The target was a bacterial carrier domain-containing protein.

Target sequence: MNDYAALRQYIIDWLDDNYHFGDAEALIQSDEMSFMDHAILDSLGFVQLILFLEQTFDMAIDRKDLSRDNFDGMAKIISYVSSHQAAKG

Starting minibinder sequence: MKTLSDVIIEIIDALIEMLEEGPNDFAEELLANLVSIIDRKIKAGPESGDPIVKYYTDDVKAAVKKGQKELKKVKARKAQ

Here is the predicted structure of the unmutated complex.
């Protein structure tokens, strides 16, 4: 099992620690919601997110994978991490 | 352990590389927004109390300038 809920909680906790301070869950009204379009993260926040994902999940994120389709939203981030964590196995 | 400064530089360099490989709307958007945010913070002055100030090193400033130069190239290519 890929633990979608567990990955989601890691990201919520990070958002609350760094940007939203307890409000992240309420701000993310849909897991399909764009983080950049809805001001959940700005471009600098996106860079910080990449650092967090690499360190927390022991990943090397290919910079060519940087795209809205892979990282701009909760569901997209979880899908990317899930598929690339499994690929390390 | 990578710092935020390290990742900023790596991502700017990667976005520049992606734009040199061909048109890329996301890479252009992300690079433009990122360099604008950081450049605005740098120009506002050191020690403003803003968290980003502690991460602007000479290497980050150089990366921002590289990003700005790349965006001028991209704009020039579109104007042709």
């Amino acid at each position: 099992m890929n633990d979608y809920a567990a990955l989601r909680q890691y990201i919520i906790d990070w958002l609350d620690d760094n940007y939203h301070f307890g409000d992240a869950e309420a701000l993310i009204q849909s897991d399909e919601m764009s983080f950049m379009d809805h001001a959940i993260l700005d471009s600098l926040g996106f860079v910080q997110l990449i650092l967090f994902l690499e360190q927390t999940f022991d990943m090397a994120i290919d910079r060519k994978d940087l795209s809205r389709d892979n990282f701009d939203g909760m569901a997209k981030i979880i899908s990317y991490v899930s598929s690339h964590q499994a690929a390390k196995g | 352990m990578k710092t935020l400064s390290d990742v900023i530089i790596e991502i700017i360099d990667a976005l520049i590389e992606m734009l040199e490989e061909g048109p890329n709307d996301f890479a252009e958007e992300l690079l433009a927004n990122l360099v604008s945010i950081i450049d605005r913070k740098i120009k506002a002055g050191p020690e403003s109390g803003d968290p980003i100030v502690k991460y602007y090193t000479d290497d980050v400033k150089a990366a921002v300038k590289k990003g700005q130069k790349e965006l001028k190239k991209v704009k020039a290519r579109k104007a042709q």

All structures and effects on binding were derived from computational predictions, and none was measured.

For binding to the target, the binder mutation Val7Arg was predicted to be very harmful relative to the parent sequence (the best design at each step, here the starting one). Val7, in helix 1, had packed against target Val47 and Leu51, whereas the arginine variant could not be placed on the target with confidence. A long, charged side chain probably suited this nonpolar patch poorly, and Val7 was retained.

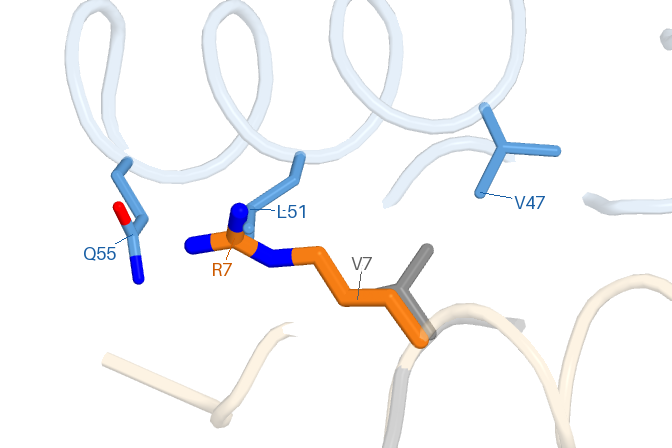
Val7Arg laid onto the parent pose near target Val47, Leu51 and Gln55, with the old side chain in gray, the new one in orange and target residues in blue. Here and below, any dashes link polar atoms that lie close in one sampled model; the text counts only contacts that most of the models share.

Predicted affinity for the Phe26Leu variant was compromised. Phe26, in binder helix 2, had lain against target Phe46, Leu66, Ser67 and Arg68, but leucine found no stable contact. Binder Ile11 also lost its packing against target Ile50, as did binder Leu30 against target Phe46. Leucine may have lacked the reach and flat face of the ring, and it was not kept.

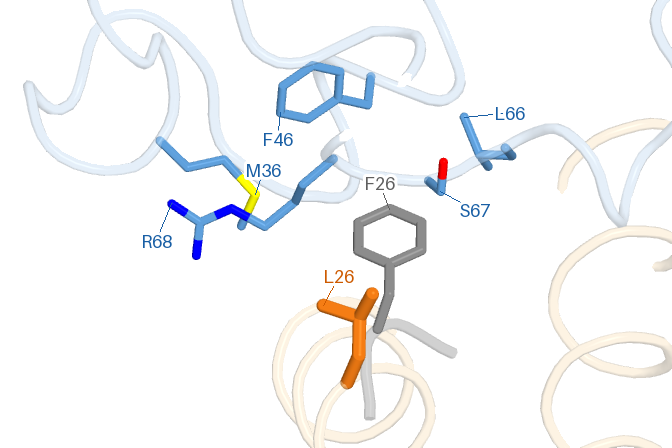
Phe26Leu with target Met36, Phe46, Leu66, Ser67 and Arg68.

With Met18Tyr, modelled binding went down. Like methionine, the tyrosine in binder helix 1 rested against target Lys64, and it added hydrogen bonding to the backbone of target Arg63 and Lys64. However, the salt bridge from binder Glu21 to target Lys64 disappeared, along with the contact between binder Phe26 and target Phe46. Accommodating the rigid ring apparently cost more than the hydrogen bonding returned, so Met18 stayed.

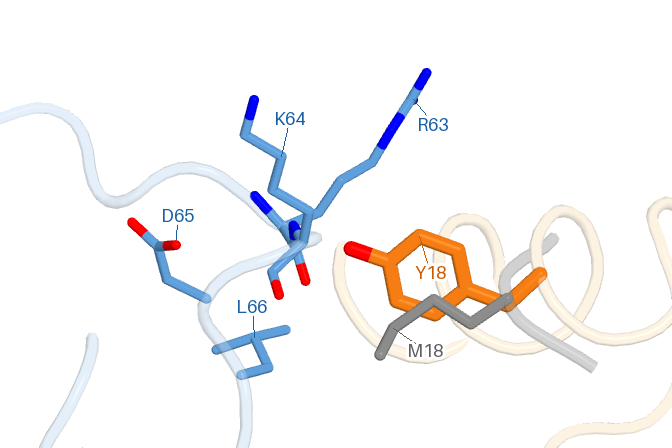
Met18Tyr with target Arg63, Lys64, Asp65 and Leu66.

The computed effect of Ala14Tyr/Leu30Ile on binding was strongly unfavorable. In the parent sequence, Ala14 in helix 1 sat against target Arg63, and Leu30 in helix 2 against target Ser43 and Phe46. No reliable binding arrangement emerged for the variant. Tyrosine may have crowded the space that alanine occupied, or the β-branched isoleucine may have packed poorly, but the effects could not be separated. Neither mutation was carried forward.

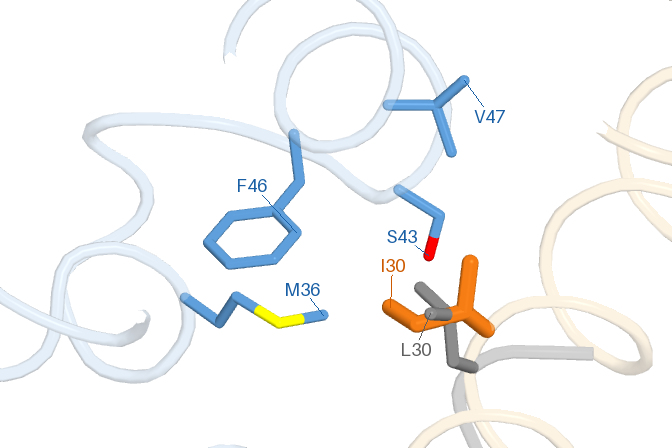
Leu30Ile with target Met36, Ser43, Phe46 and Val47.

Ile52Val was predicted to leave the binder about as sticky toward the target as before. Ile52, in a binder loop, had packed against target Leu44, while the shorter valine only grazed target Leu44 and Gln48. Binder Ile38 came into contact with the same leucine, which may have offset the loss. The parent sequence was left as it was.

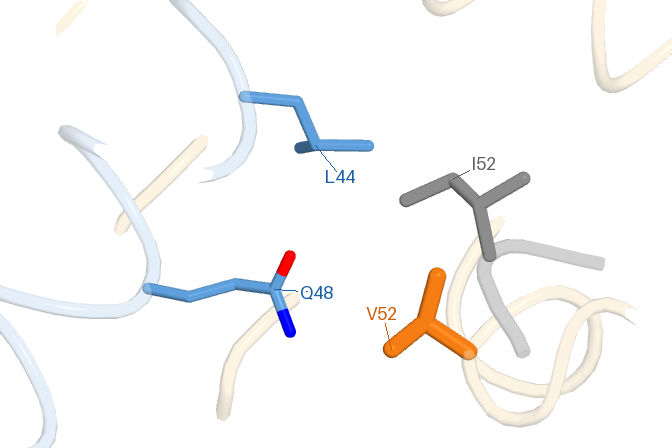
Ile52Val near target Leu44 and Gln48, with the parent binder laid onto the new pose.

Predicted affinity following Lys41Arg turned out higher. Lys41, in binder helix 2, had made no persistent contact with the target, whereas arginine lay against target Leu44, and binder Ile38 gained contact with that residue too. Since the charge was conserved and no salt bridge appeared, the benefit probably came from covering the leucine more fully. Lys41Arg entered the parent sequence.

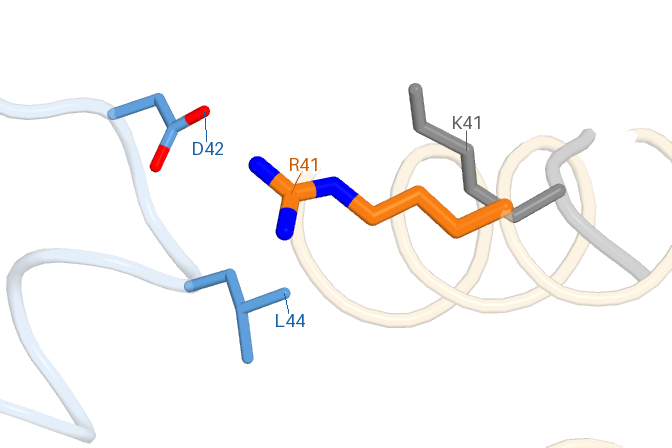
Lys41Arg with target Asp42 and Leu44.

For modelled binding to the target, Ile38Leu/Ile52Leu was beneficial. Position 38, in binder helix 2, contacted target Leu44 both before and after the change. In the binder loop, Leu52 kept the contact with target Leu44 and also reached target Gln48. Leucine has the same volume as isoleucine but branches farther from the backbone, which may have improved the fit. Neither mutation was tested alone, and both were carried forward.

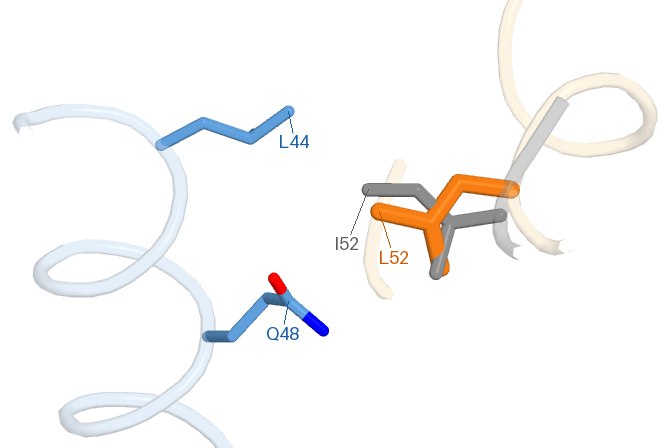
Ile52Leu with target Leu44 and Gln48.

For Phe26Tyr, computed affinity was compromised. Binder Phe26 had been in contact with target Leu66, Ser67 and Arg68, yet tyrosine did not engage the target consistently. Because the residues differ only by a hydroxyl, aromatic character alone seemed insufficient here, perhaps because the polar tip lacked room or a hydrogen-bonding partner. Phe26 was retained.

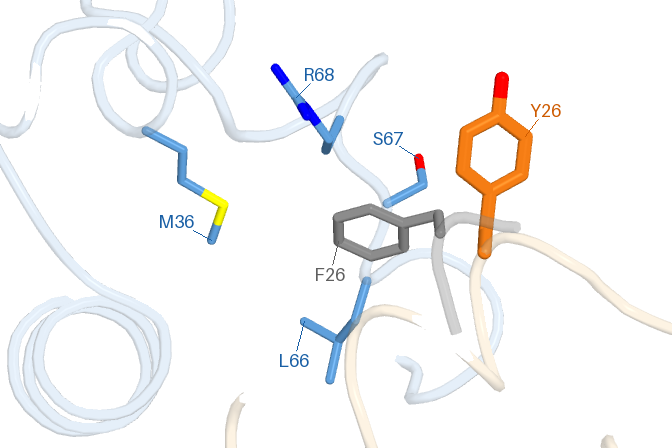
Phe26Tyr with target Met36, Leu66, Ser67 and Arg68.

With Leu38Arg, predicted binding went down sharply. Arginine gave up the packing of binder Leu38 against target Leu44. Nearby in helix 2, Arg41 also left that leucine, and Ile37 separated from target Asp42 and Ser43. A new hydrogen bond from binder Asn33 to target Ser43 and renewed contact between binder Phe26 and target Phe46 did not compensate. A charge at this position probably disrupted the hydrophobic cluster around target Leu44, and the mutation was dropped.

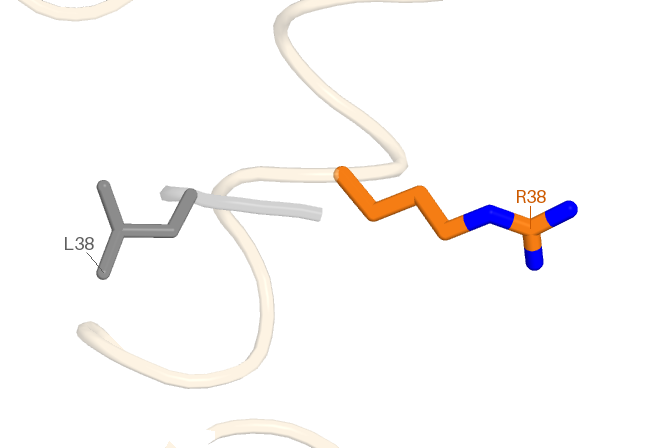
Leu38Arg, with the parent binder laid onto the new pose and no target residue near enough to be drawn.

The predicted effect of Leu30Phe on binding was strongly favorable. Binder Leu30 had touched target Ser43 and Phe46. Phenylalanine preserved these contacts, extended to target Val47 and Leu66, and made a backbone hydrogen bond to target Ser43. Elsewhere, binder Glu10 and Ile11 gained packing against target Arg63, and binder Phe26 against target Met36, although binder Lys2 lost its backbone hydrogen bond to target Gln55 and binder Ile37 its contact with target Ser43. The larger ring appeared to fill a nonpolar space between the target helix bearing Phe46 and the loop bearing Leu66. Leu30Phe was added to the parent sequence.

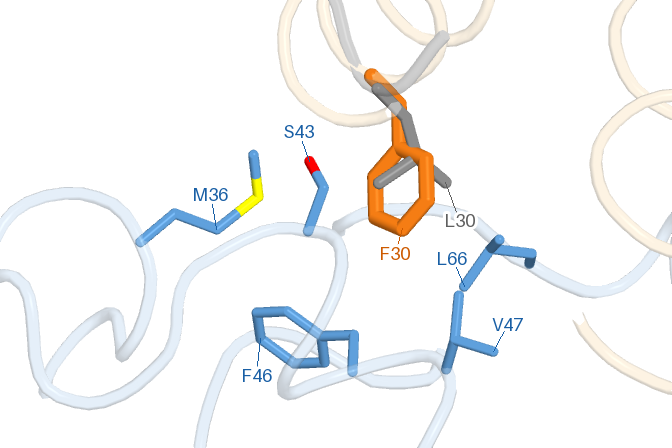
Leu30Phe with target Met36, Ser43, Phe46, Val47 and Leu66.

Tyr56Phe rendered the modelled binder neither appreciably more nor less sticky toward the target. Tyr56, in a binder loop, had only brushed target Leu44, and phenylalanine had no lasting contact. The hydroxyl seemed to matter little at this peripheral position, and the parent sequence kept Tyr56.

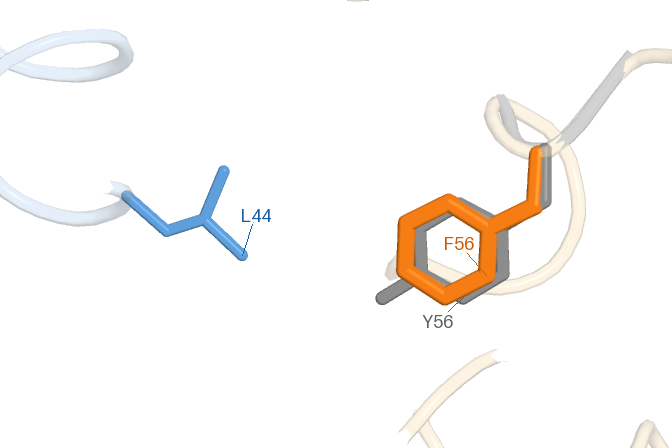
Tyr56Phe with target Leu44.

Computed affinity following Phe30Tyr/Leu52Thr turned out lower. Binder Tyr30 hydrogen-bonded to the backbone of target Ser43 and still packed against target Ser43, Phe46 and Leu66, but no longer against Val47. Binder Thr52 lost target Leu44 and only skimmed Gln48. Also lost were the contacts of binder Leu4 with target Val47 and binder Phe26 with target Met36, and the salt bridge from binder Glu29 to target Arg68. Both mutations brought a hydroxyl into largely nonpolar surroundings, so either could have been responsible, and neither was kept.

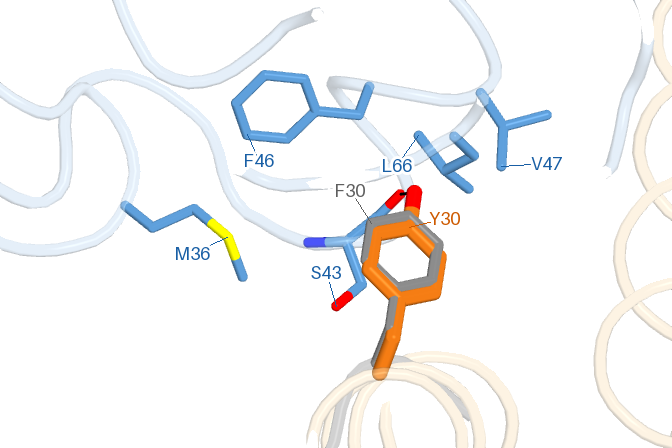
Phe30Tyr with target Met36, Ser43, Phe46, Val47 and Leu66.

For binding to the target, Phe26Asp/Leu52Gln was predicted to be harmful. Aspartate maintained none of the packing of binder Phe26 against target Met36, Leu66, Ser67 and Arg68, and it formed no salt bridge with that arginine. Binder Gln52 held on to target Gln48 but not Leu44. Binder Leu4 and Phe30 also parted from target Val47, and Leu4 from target Leu51. The loss of hydrophobic surface was a plausible cause, though the share of each mutation was unresolved. The variant was set aside.

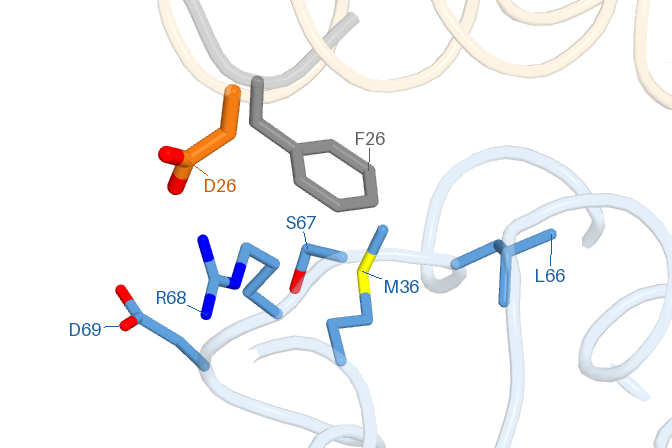
Phe26Asp with target Met36, Leu66, Ser67, Arg68 and Asp69.

Modelled affinity for Phe30Asn was severely compromised. Where binder Phe30 had spanned target Ser43, Phe46, Val47 and Leu66, asparagine made no sustained contact. Binder Phe26 lost target Met36 and Arg68 as well, while binder Ile37 regained target Ser43. The small, polar amide presumably left the nonpolar space unfilled, consistent with a central role for Phe30, which was retained.

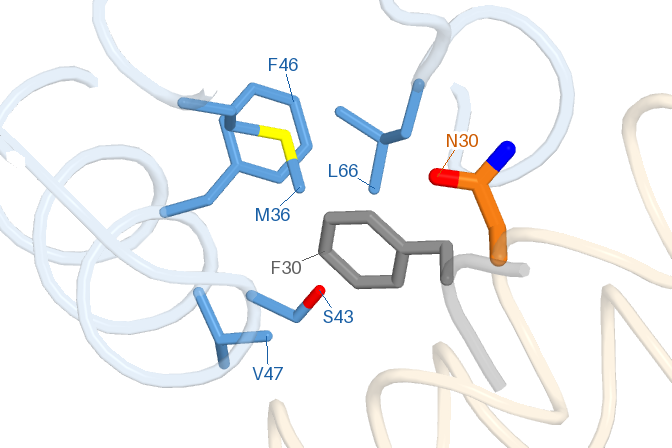
Phe30Asn with target Met36, Ser43, Phe46, Val47 and Leu66.

With Met18Ser, predicted binding essentially stayed put. Serine lost the contact that binder Met18 had made with target Lys64, suggesting that this packing contributed little. Taken together with Met18Tyr, the result implied that the position tolerated a small side chain more readily than a bulky ring. The mutation was not carried forward.

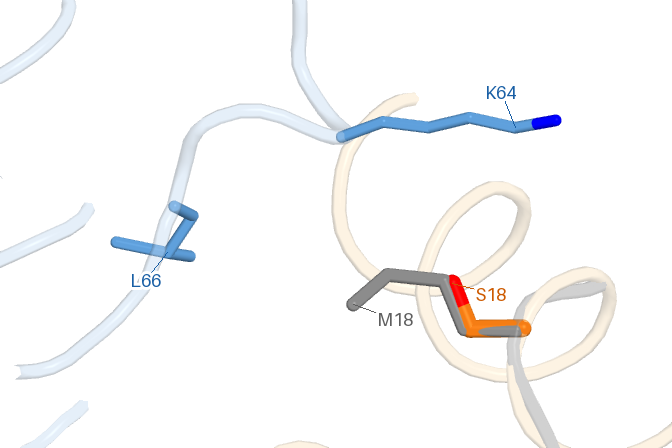
Met18Ser with target Lys64 and Leu66.

The computed effect of Ile37Phe on binding was unfavorable. At this position in binder helix 2, isoleucine and phenylalanine both lay against target Asp42 and Leu44, so the contacts did not explain the decline. Ile37 remained in the parent sequence.

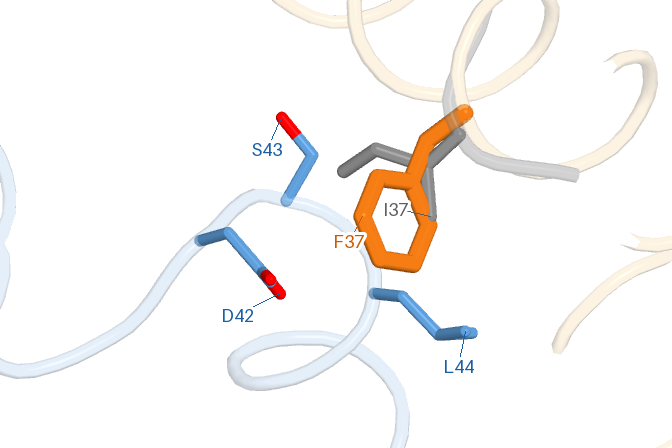
Ile37Phe with target Asp42, Ser43 and Leu44.

Ala14Trp/Phe30Trp was predicted to render the binder much less sticky toward the target. Binder Trp14 kept the contact of alanine with target Arg63 and extended to Lys64. At the same time, binder Ile11 lost target Arg63, and binder Glu17 lost both its packing and its salt bridge with target Lys64. Binder Trp30 hydrogen-bonded to the backbone of target Ser43 and touched target Ser43, Ile50 and Leu66, but lacked the contacts of phenylalanine with target Phe46 and Val47. Either indole may have been too large for its site, and neither mutation was adopted.

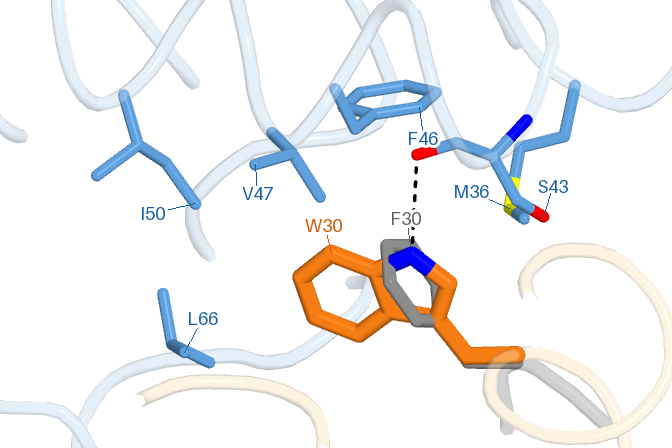
Phe30Trp with target Met36, Ser43, Phe46, Val47, Ile50 and Leu66.

The best design overall was Leu30Phe/Ile38Leu/Lys41Arg/Ile52Leu. Its interface was modelled with confidence, and its predicted binding ranked far above that of the starting sequence.

Final minibinder sequence: MKTLSDVIIEIIDALIEMLEEGPNDFAEEFLANLVSILDRRIKAGPESGDPLVKYYTDDVKAAVKKGQKELKKVKARKAQ

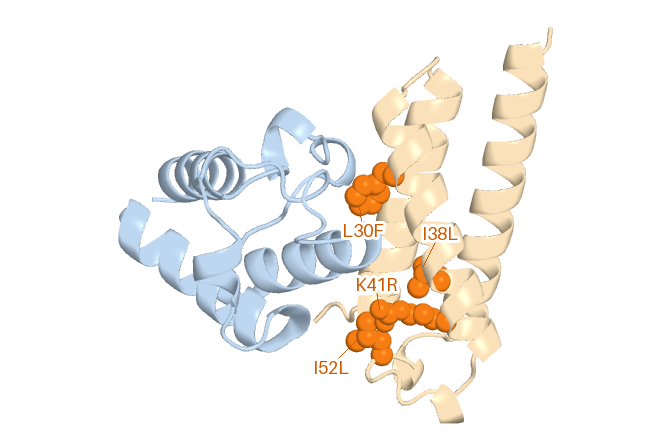
The whole final complex, with the target in pale blue, the binder in pale orange and the side chains that differ from the start as orange spheres.

Overall, the predictions favored a binder that covered the target helix bearing Leu44, Phe46, Val47 and Leu51 with closely fitting nonpolar side chains. Phenylalanine was preferred at binder position 30, where it bridged that helix and target Leu66, and at position 26, against target Met36 and Leu66 to Arg68. Target Leu44 was best enclosed by binder Leu38 and Leu52 as a pair, with Ile37 and Arg41, alongside the unvaried Ile8 and Leu34. From binder helix 1, Leu4, Val7 and Ile11 covered the patch around target Val47 and Leu51. Binder Glu10, Glu17, Glu21 and Glu29 formed salt bridges along the basic edge made by target Arg63, Lys64 and Arg68, although their contribution was not tested directly. Binder positions 18 and 56 tolerated serine and phenylalanine, respectively.

The predictions disfavored arginine at binder positions 7 and 38, asparagine at 30, leucine or tyrosine at 26, tyrosine at 18 and phenylalanine at 37. Large aromatics at 14, aspartate at 26, polar residues at 52 and isoleucine, tyrosine or tryptophan at 30 were also suspect, but appeared only in paired mutations.